Student: Which surface does this minibinder cover on its target, glycine cleavage system protein H from Enterobacterales?
Target: MKTKVMKFTPYFEWVNHYYQAQYRVGITEFAQQTLGEIVYLELPQPGSLVKKDEPCGFVESRKSVVDILAPLSGVIVAENRSLIMNPKQINQSPYEEGWLFTIETDDTQQWNSLLESEPHLENGRGIQND
Starting binder: MEFKEFFKKFAAIASGQDYEEFKKLLTLEDFEELVSQLEEKNGFFGGKIVEFENYSPEEVKLIRFLFKYRHEQIKKR

Predicted starting complex, target first:
Amino acid sequence: MKTKVMKFTPYFEWVNHYYQAQYRVGITEFAQQTLGEIVYLELPQPGSLVKKDEPCGFVESRKSVVDILAPLSGVIVAENRSLIMNPKQINQSPYEEGWLFTIETDDTQQWNSLLESEPHLENGRGIQND
Amino acid sequence: MEFKEFFKKFAAIASGQDYEEFKKLLTLEDFEELVSQLEEKNGFFGGKIVEFENYSPEEVKLIRFLFKYRHEQIKKR
């Protein structure tokens, strides 16, 4: 049985433990609302090595461009190719069809270190508390 | 070199030229420096967002080119 467990980065990315050692990555509802309509992106290619907190792609909206930072170190095993022709899927369904890529890693310590909830939305009162 | 100073020097070249020809005028270190200046502005995403409203349409074209070029280099590493 597959159980979806969602964690977060301080950069408004979500991470699902997807399948065995594979983790699916996207941006949150807050992130897609803040960016506006997504019109272009570059994703890391399958087979690529990525390092936690380093740029591995970017997203462009009509008003901005932002780096995608790898939430975990590991190997990219899939990218969401449907976004190439329809980047608005990120706006329409950020947690489902709008996923970006899948990382394979056995570094459970990095996974355990991710945030259990979105830092801004969970507190709703401005400054974050530990 | 500041991004706006850089853009002024190459504005005539950027307007109507192929961006592949444009990258022949710059070293990789020039591109990394320019992108770093853009990304150092603070924002929701840990200072990694570049807002287009601070730039002219022509400057936005250069910004988009710089991000594409940088990520092409990252993929090769």

Tutor: Mostly strands, where the target's hydrophobic Phe58, Val65 and Val66 lie among acidic Glu42, Glu60 and Asp67. The binder meets them with a loop and its fourth helix. Every structure and outcome here is computed, and none is measured.

Student: Suppose the binder, our best design so far, takes p.Phe45Met and p.Phe52Tyr. What happens to predicted binding?

Tutor: Probably little change, so neither stays. In the loop, Met45 keeps target Phe12 but loses Ala31, Leu35 and Val66, while Tyr52 adds a hydrogen bond to target Glu60. These effects may cancel.

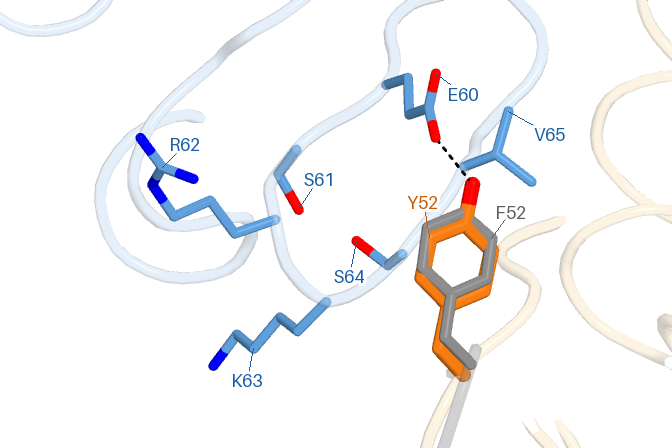
Binder p.Phe52Tyr near target Glu60 to Val65, with the old side chain gray, the new orange and target residues blue. These views use one predicted model apiece and draw its polar contacts as dashes; some don't hold up in repeat predictions, and the text doesn't count them.

Student: Which way does predicted affinity move with p.Phe52Glu and p.Phe67Asn?

Tutor: Sharply downward, with no reliable pose. Binder Phe52 lies along target Arg62 to Val65, and Phe67, in the fourth helix, covers target Phe58 and Val65. Polar replacements probably suit that hydrophobic patch poorly.

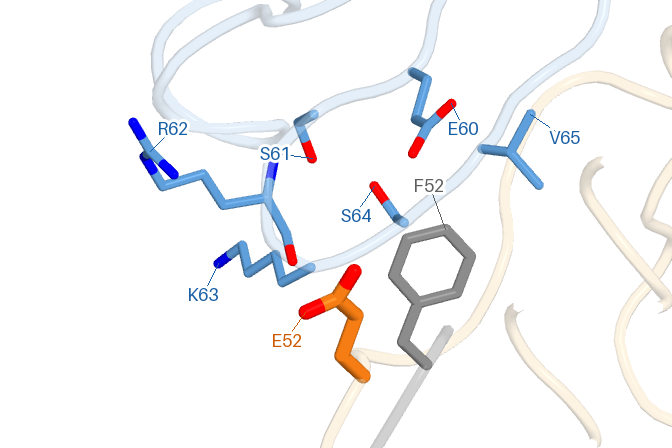
Binder p.Phe52Glu overlaid on the earlier pose, beside target Glu60 to Val65.

Student: Could p.Ser36Lys, p.Phe45Lys and p.His71Met boost binding?

Tutor: Yes, they likely do, and all are carried forward. In the fourth helix, flexible Met71 keeps histidine's contacts with target Gly57 and Phe58 and adds Glu42 and Cys56. Neither Lys45 nor third-helix Lys36 makes steady contact, while binder Phe44 now meets target Asp67. No single substitution can take the credit.

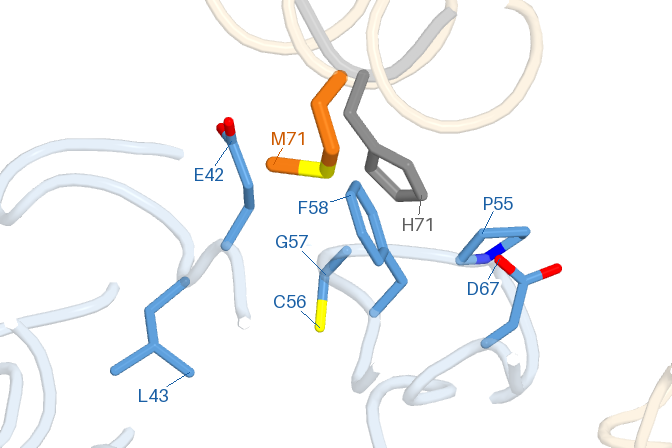
Binder p.His71Met with target Glu42, Cys56, Gly57 and Phe58.

Student: Assume p.Phe44Gly is introduced. Is binding predicted to drop?

Tutor: No, it's predicted to rise, making this the best design so far. The loop loses its ring against target Asp67, and glycine makes no lasting contact. Perhaps that frees the carboxylate or relaxes the loop.

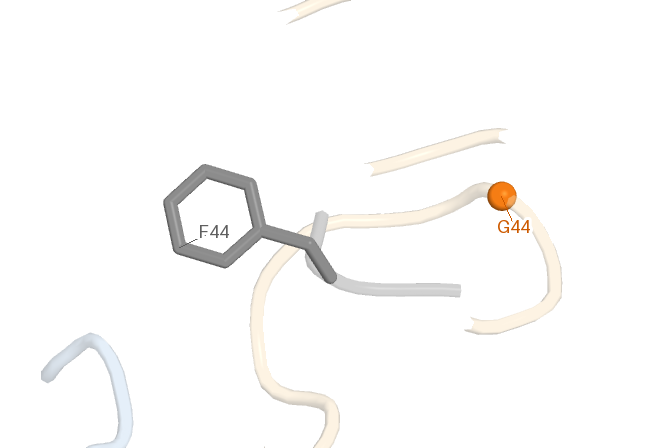
Binder p.Phe44Gly, with the old binder overlaid on the new pose and no target residue close enough to draw.

Student: Is p.Arg70Phe a predicted improvement?

Tutor: No, a large step backward, without a dependable pose. Arg70, in the fourth helix, rests on target Pro55 and forms a salt bridge with Asp67. A bulky, wholly nonpolar ring may fit badly beside that acid.

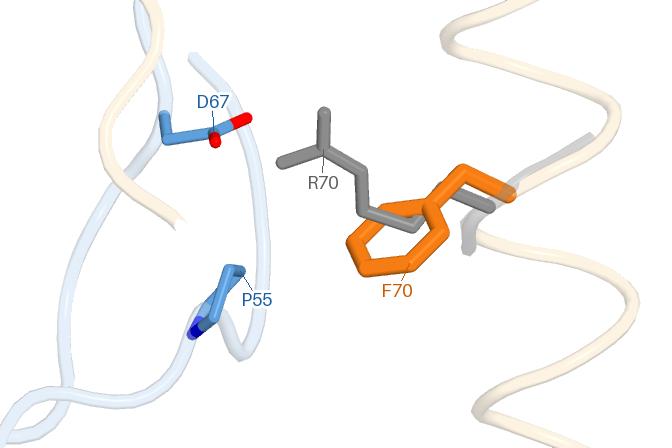
Binder p.Arg70Phe with target Pro55 and Asp67.

Student: Do p.Lys48Arg, p.Phe52Ile and p.Arg64Ala bring stronger predicted binding?

Tutor: No, it weakens greatly. Loop residue Arg48 gains a backbone hydrogen bond to target Asp67, but Ile52 no longer reaches target Glu60, and fourth-helix Ala64 gives up the salt bridge to it. Binder Ile49 and Val50 also lose packing, so the cause may be shared.

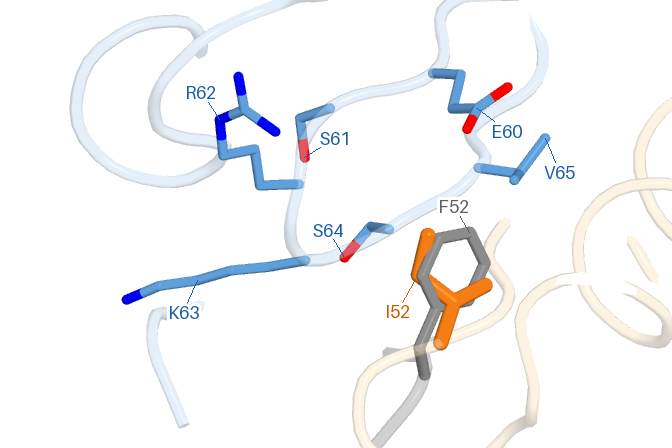
Binder p.Phe52Ile beside target Glu60 to Val65.

Student: Suppose we make p.Val50Ile. What happens?

Tutor: Binding probably weakens a great deal. This loop position keeps its packing and backbone hydrogen bond with target Val65, so those contacts don't explain it. Binder Glu39 does come near target Asp67, suggesting a shift that brings like charges together.

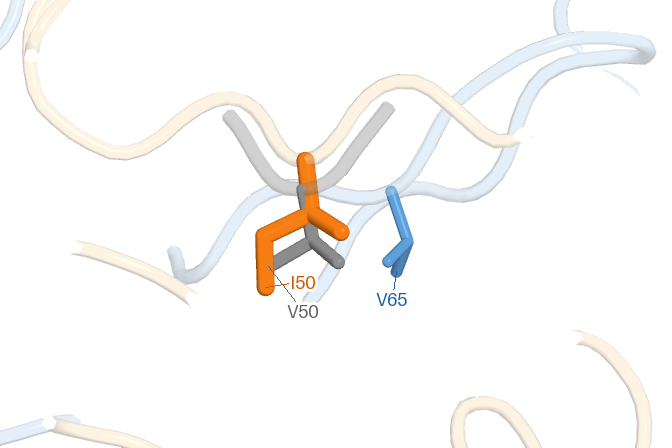
Binder p.Val50Ile with target Val65.

Student: Where does predicted affinity go with p.Lys48Glu, p.Phe52Asp and p.Phe67Glu?

Tutor: Far downward, and no convincing pose emerges. Both rings lose their hydrophobic character, and the added carboxylates would plausibly repel this acidic surface.

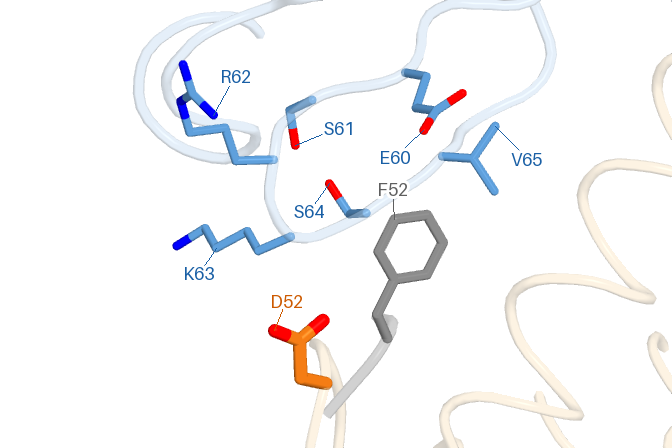
Binder p.Phe52Asp overlaid on the earlier pose, beside target Glu60 to Val65.

Student: Could p.Ile49Phe and p.Ile74Tyr strengthen binding?

Tutor: No, they likely reduce it greatly. Loop residue 49 adds target Phe12 and Ala31 to Thr34, Leu35 and Val66, while 74, in the fourth helix, stays on target Pro55. The contacts show no loss, though the rings may be too bulky.

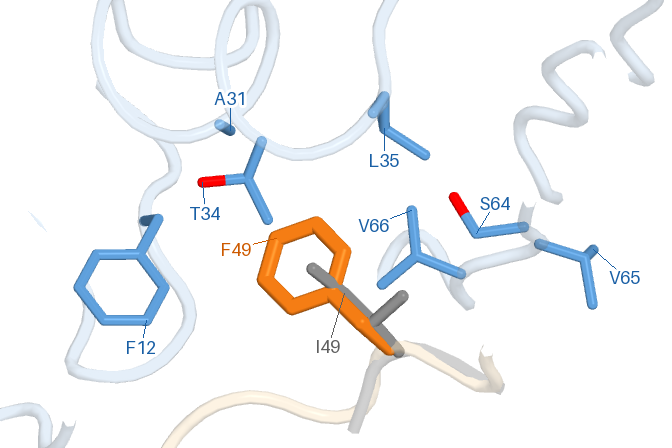
Binder p.Ile49Phe with target Phe12, Ala31, Thr34, Leu35 and Val66.

Student: Assume p.Ile49Glu, p.Arg64Tyr and p.Phe67Leu. Is binding predicted to drop?

Tutor: Yes, steeply, leaving the pose uncertain. Glu49 would put charge against target Leu35 and Val66, Tyr64 cannot form the salt bridge to target Glu60, and Leu67 offers target Phe58 no ring. Any of these could contribute.

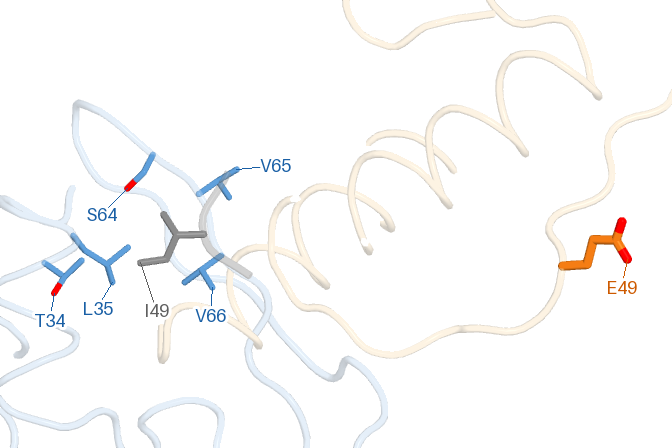
Binder p.Ile49Glu overlaid on the earlier pose, near target Thr34, Leu35 and Val66.

Student: Is p.Phe67Tyr with p.Arg70His a predicted improvement?

Tutor: No, it's on par and isn't kept. Tyr67 still covers target Phe58 and Val65. His70 keeps target Pro55 but loses the salt bridge to Asp67, so that bridge seems dispensable here, at least with a polar replacement.

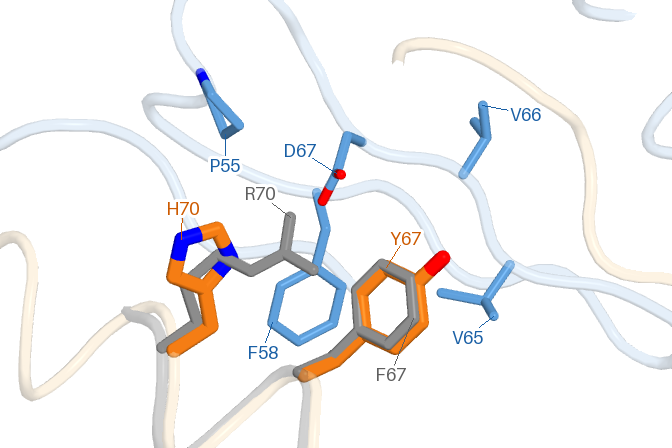
Binder p.Phe67Tyr and p.Arg70His with target Pro55, Phe58, Val65 and Asp67.

Student: Do p.Phe6Ile and p.Arg70Lys bring stronger binding?

Tutor: Yes, stronger binding is predicted, and both join the best design so far. Lys70 repeats arginine's contacts with target Pro55 and Asp67, and position 6, in the first helix, has no steady contact either way. The contacts leave this gain unexplained.

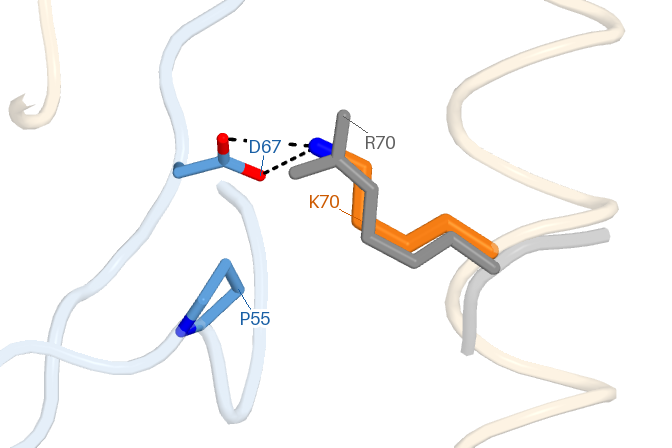
Binder p.Arg70Lys with target Pro55 and Asp67.

Student: Suppose p.Gly46Pro is introduced. What happens to binding?

Tutor: Probably little, so glycine stays. It skims target Tyr11 and Leu69, while proline brushes Pro55, Asp67 and Leu69. This loop position seems peripheral.

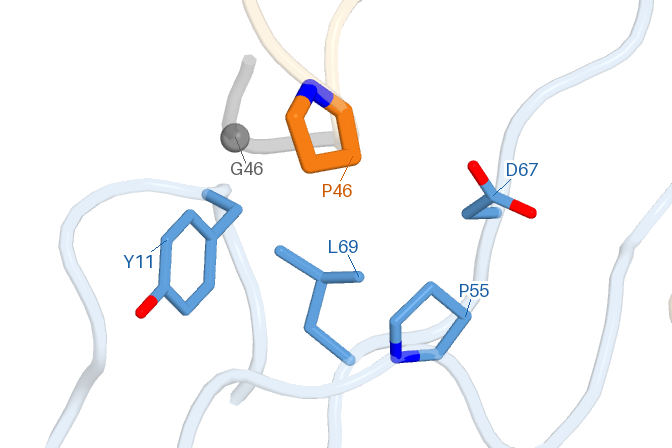
Binder p.Gly46Pro with target Tyr11, Pro55, Asp67 and Leu69.

Student: Which way does predicted affinity move with p.Ala12Lys and p.Phe52Trp?

Tutor: It stays about put, so neither is adopted. Position 12, in the first helix, stays clear of the target. Trp52 loses target Arg62 but keeps the other packing and the backbone hydrogen bond to Lys63, so a larger ring appears tolerated.

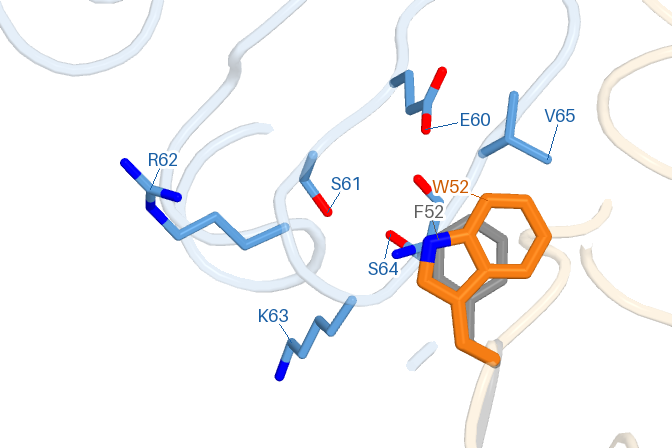
Binder p.Phe52Trp beside target Glu60 to Val65.

Student: Could p.Gly46Pro together with p.Phe52Trp boost binding?

Tutor: No, it likely stays level, and the pair is set aside. Pro46 again only grazes the target, Trp52 sits as before, and binder Phe67 slips off target Val66 at no evident cost.

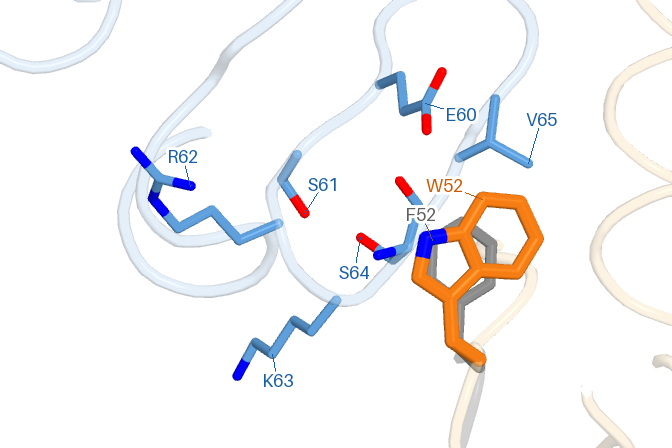
Binder p.Phe52Trp, from the candidate with p.Gly46Pro, near target Glu60 to Val65.

Student: Assume p.Gly44Tyr and p.Phe52Trp. Is binding predicted to drop?

Tutor: Yes, it's predicted to drop. Tyr44 gains only a glancing contact with target Tyr11. Since Trp52 is tolerated in other candidates, the ring at 44 is the likelier cause, consistent with the gain on removing Phe44.

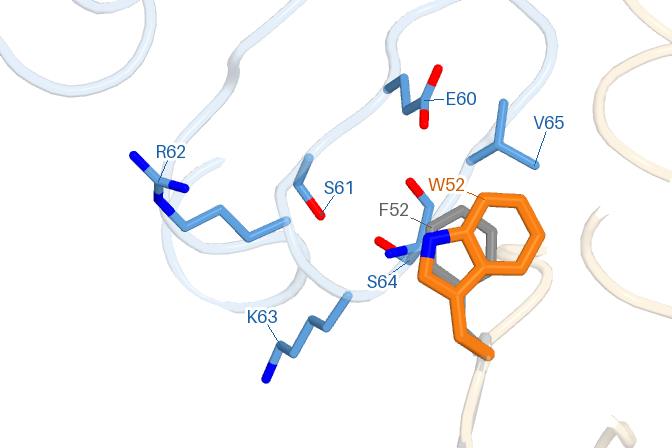
Binder p.Phe52Trp, from the candidate with p.Gly44Tyr, near target Glu60 to Val65.

Student: Is the candidate with p.Ala12Lys, p.Phe52Trp and p.Lys75Arg a predicted improvement?

Tutor: No, it's on par and goes no further. Arg75, in the fourth helix, keeps lysine's salt bridge to target Glu42 and adds a hydrogen bond to the backbone of Leu43. Either positive side chain seems to serve.

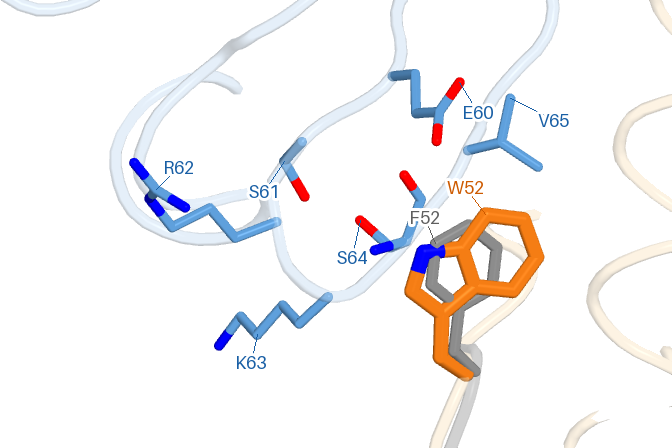
Binder p.Phe52Trp, from the candidate with p.Ala12Lys and p.Lys75Arg, near target Glu60 to Val65.

Student: Do p.Phe52Trp and p.Lys68Leu bring stronger predicted binding?

Tutor: No, it roughly matches the best design so far, which stands. In the fourth helix, Leu68 settles against target Phe58, which lysine only skims, but the extra hydrophobic contact brings no clear benefit.

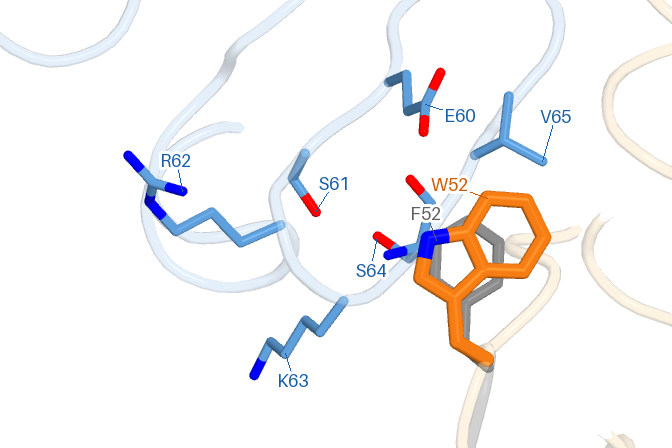
Binder p.Phe52Trp, from the candidate with p.Lys68Leu, near target Glu60 to Val65.

Student: Suppose we introduce p.Lys48Gln, p.Phe67Val and p.Ile74Trp. What happens?

Tutor: Binding probably weakens greatly. Gln48 stays marginal, and Trp74 spreads from target Pro55 onto Pro44, Val50 and Cys56. But Val67 loses target Val66 and Asp67, and binder Val50 stops packing against target Val65. Added contact at the edge may not repay a loosened center.

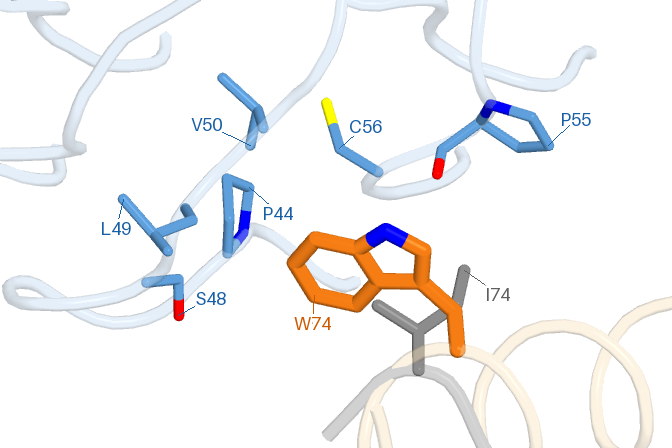
Binder p.Ile74Trp with target Pro44, Val50, Pro55 and Cys56.

Student: Which design comes out best overall?

Tutor: The one combining p.Phe6Ile, p.Ser36Lys, p.Phe44Gly, p.Phe45Lys, p.Arg70Lys and p.His71Met. It has a confidently modelled interface and is predicted to bind far better than the starting binder.
Final binder: MEFKEIFKKFAAIASGQDYEEFKKLLTLEDFEELVKQLEEKNGGKGGKIVEFENYSPEEVKLIRFLFKYKMEQIKKR

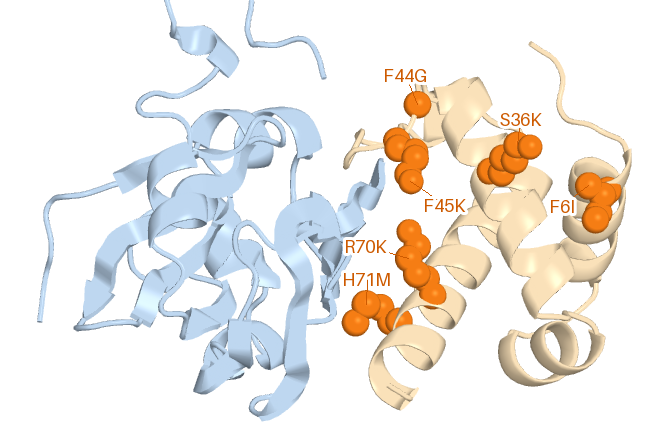
The final complex, with the target pale blue, the binder pale orange and side chains that differ from the start as orange spheres.

Student: What does this target want from a binder?

Tutor: The predictions favor a closely fitted hydrophobic center. The binder's loop offers Ile49 to target Thr34, Leu35 and Val66, and Val50 and an aromatic ring at 52 to the stretch around Val65, with backbone hydrogen bonds to Val65 and Lys63. The fourth helix supplies an aromatic ring at 67 and Met71 over target Phe58, and Ile74 on Pro55.

Around that, they favor positive side chains at binder positions 64, 70 and 75, facing target Glu60, Asp67 and Glu42 respectively, although histidine at 70 appears tolerated. They disfavor a ring at binder position 44, phenylalanine at 70 and isoleucine at 50. Acidic residues in the center, loss of the ring at 52 or 67, and larger rings at 49 or 74 also look worth avoiding, though those appear only in combinations.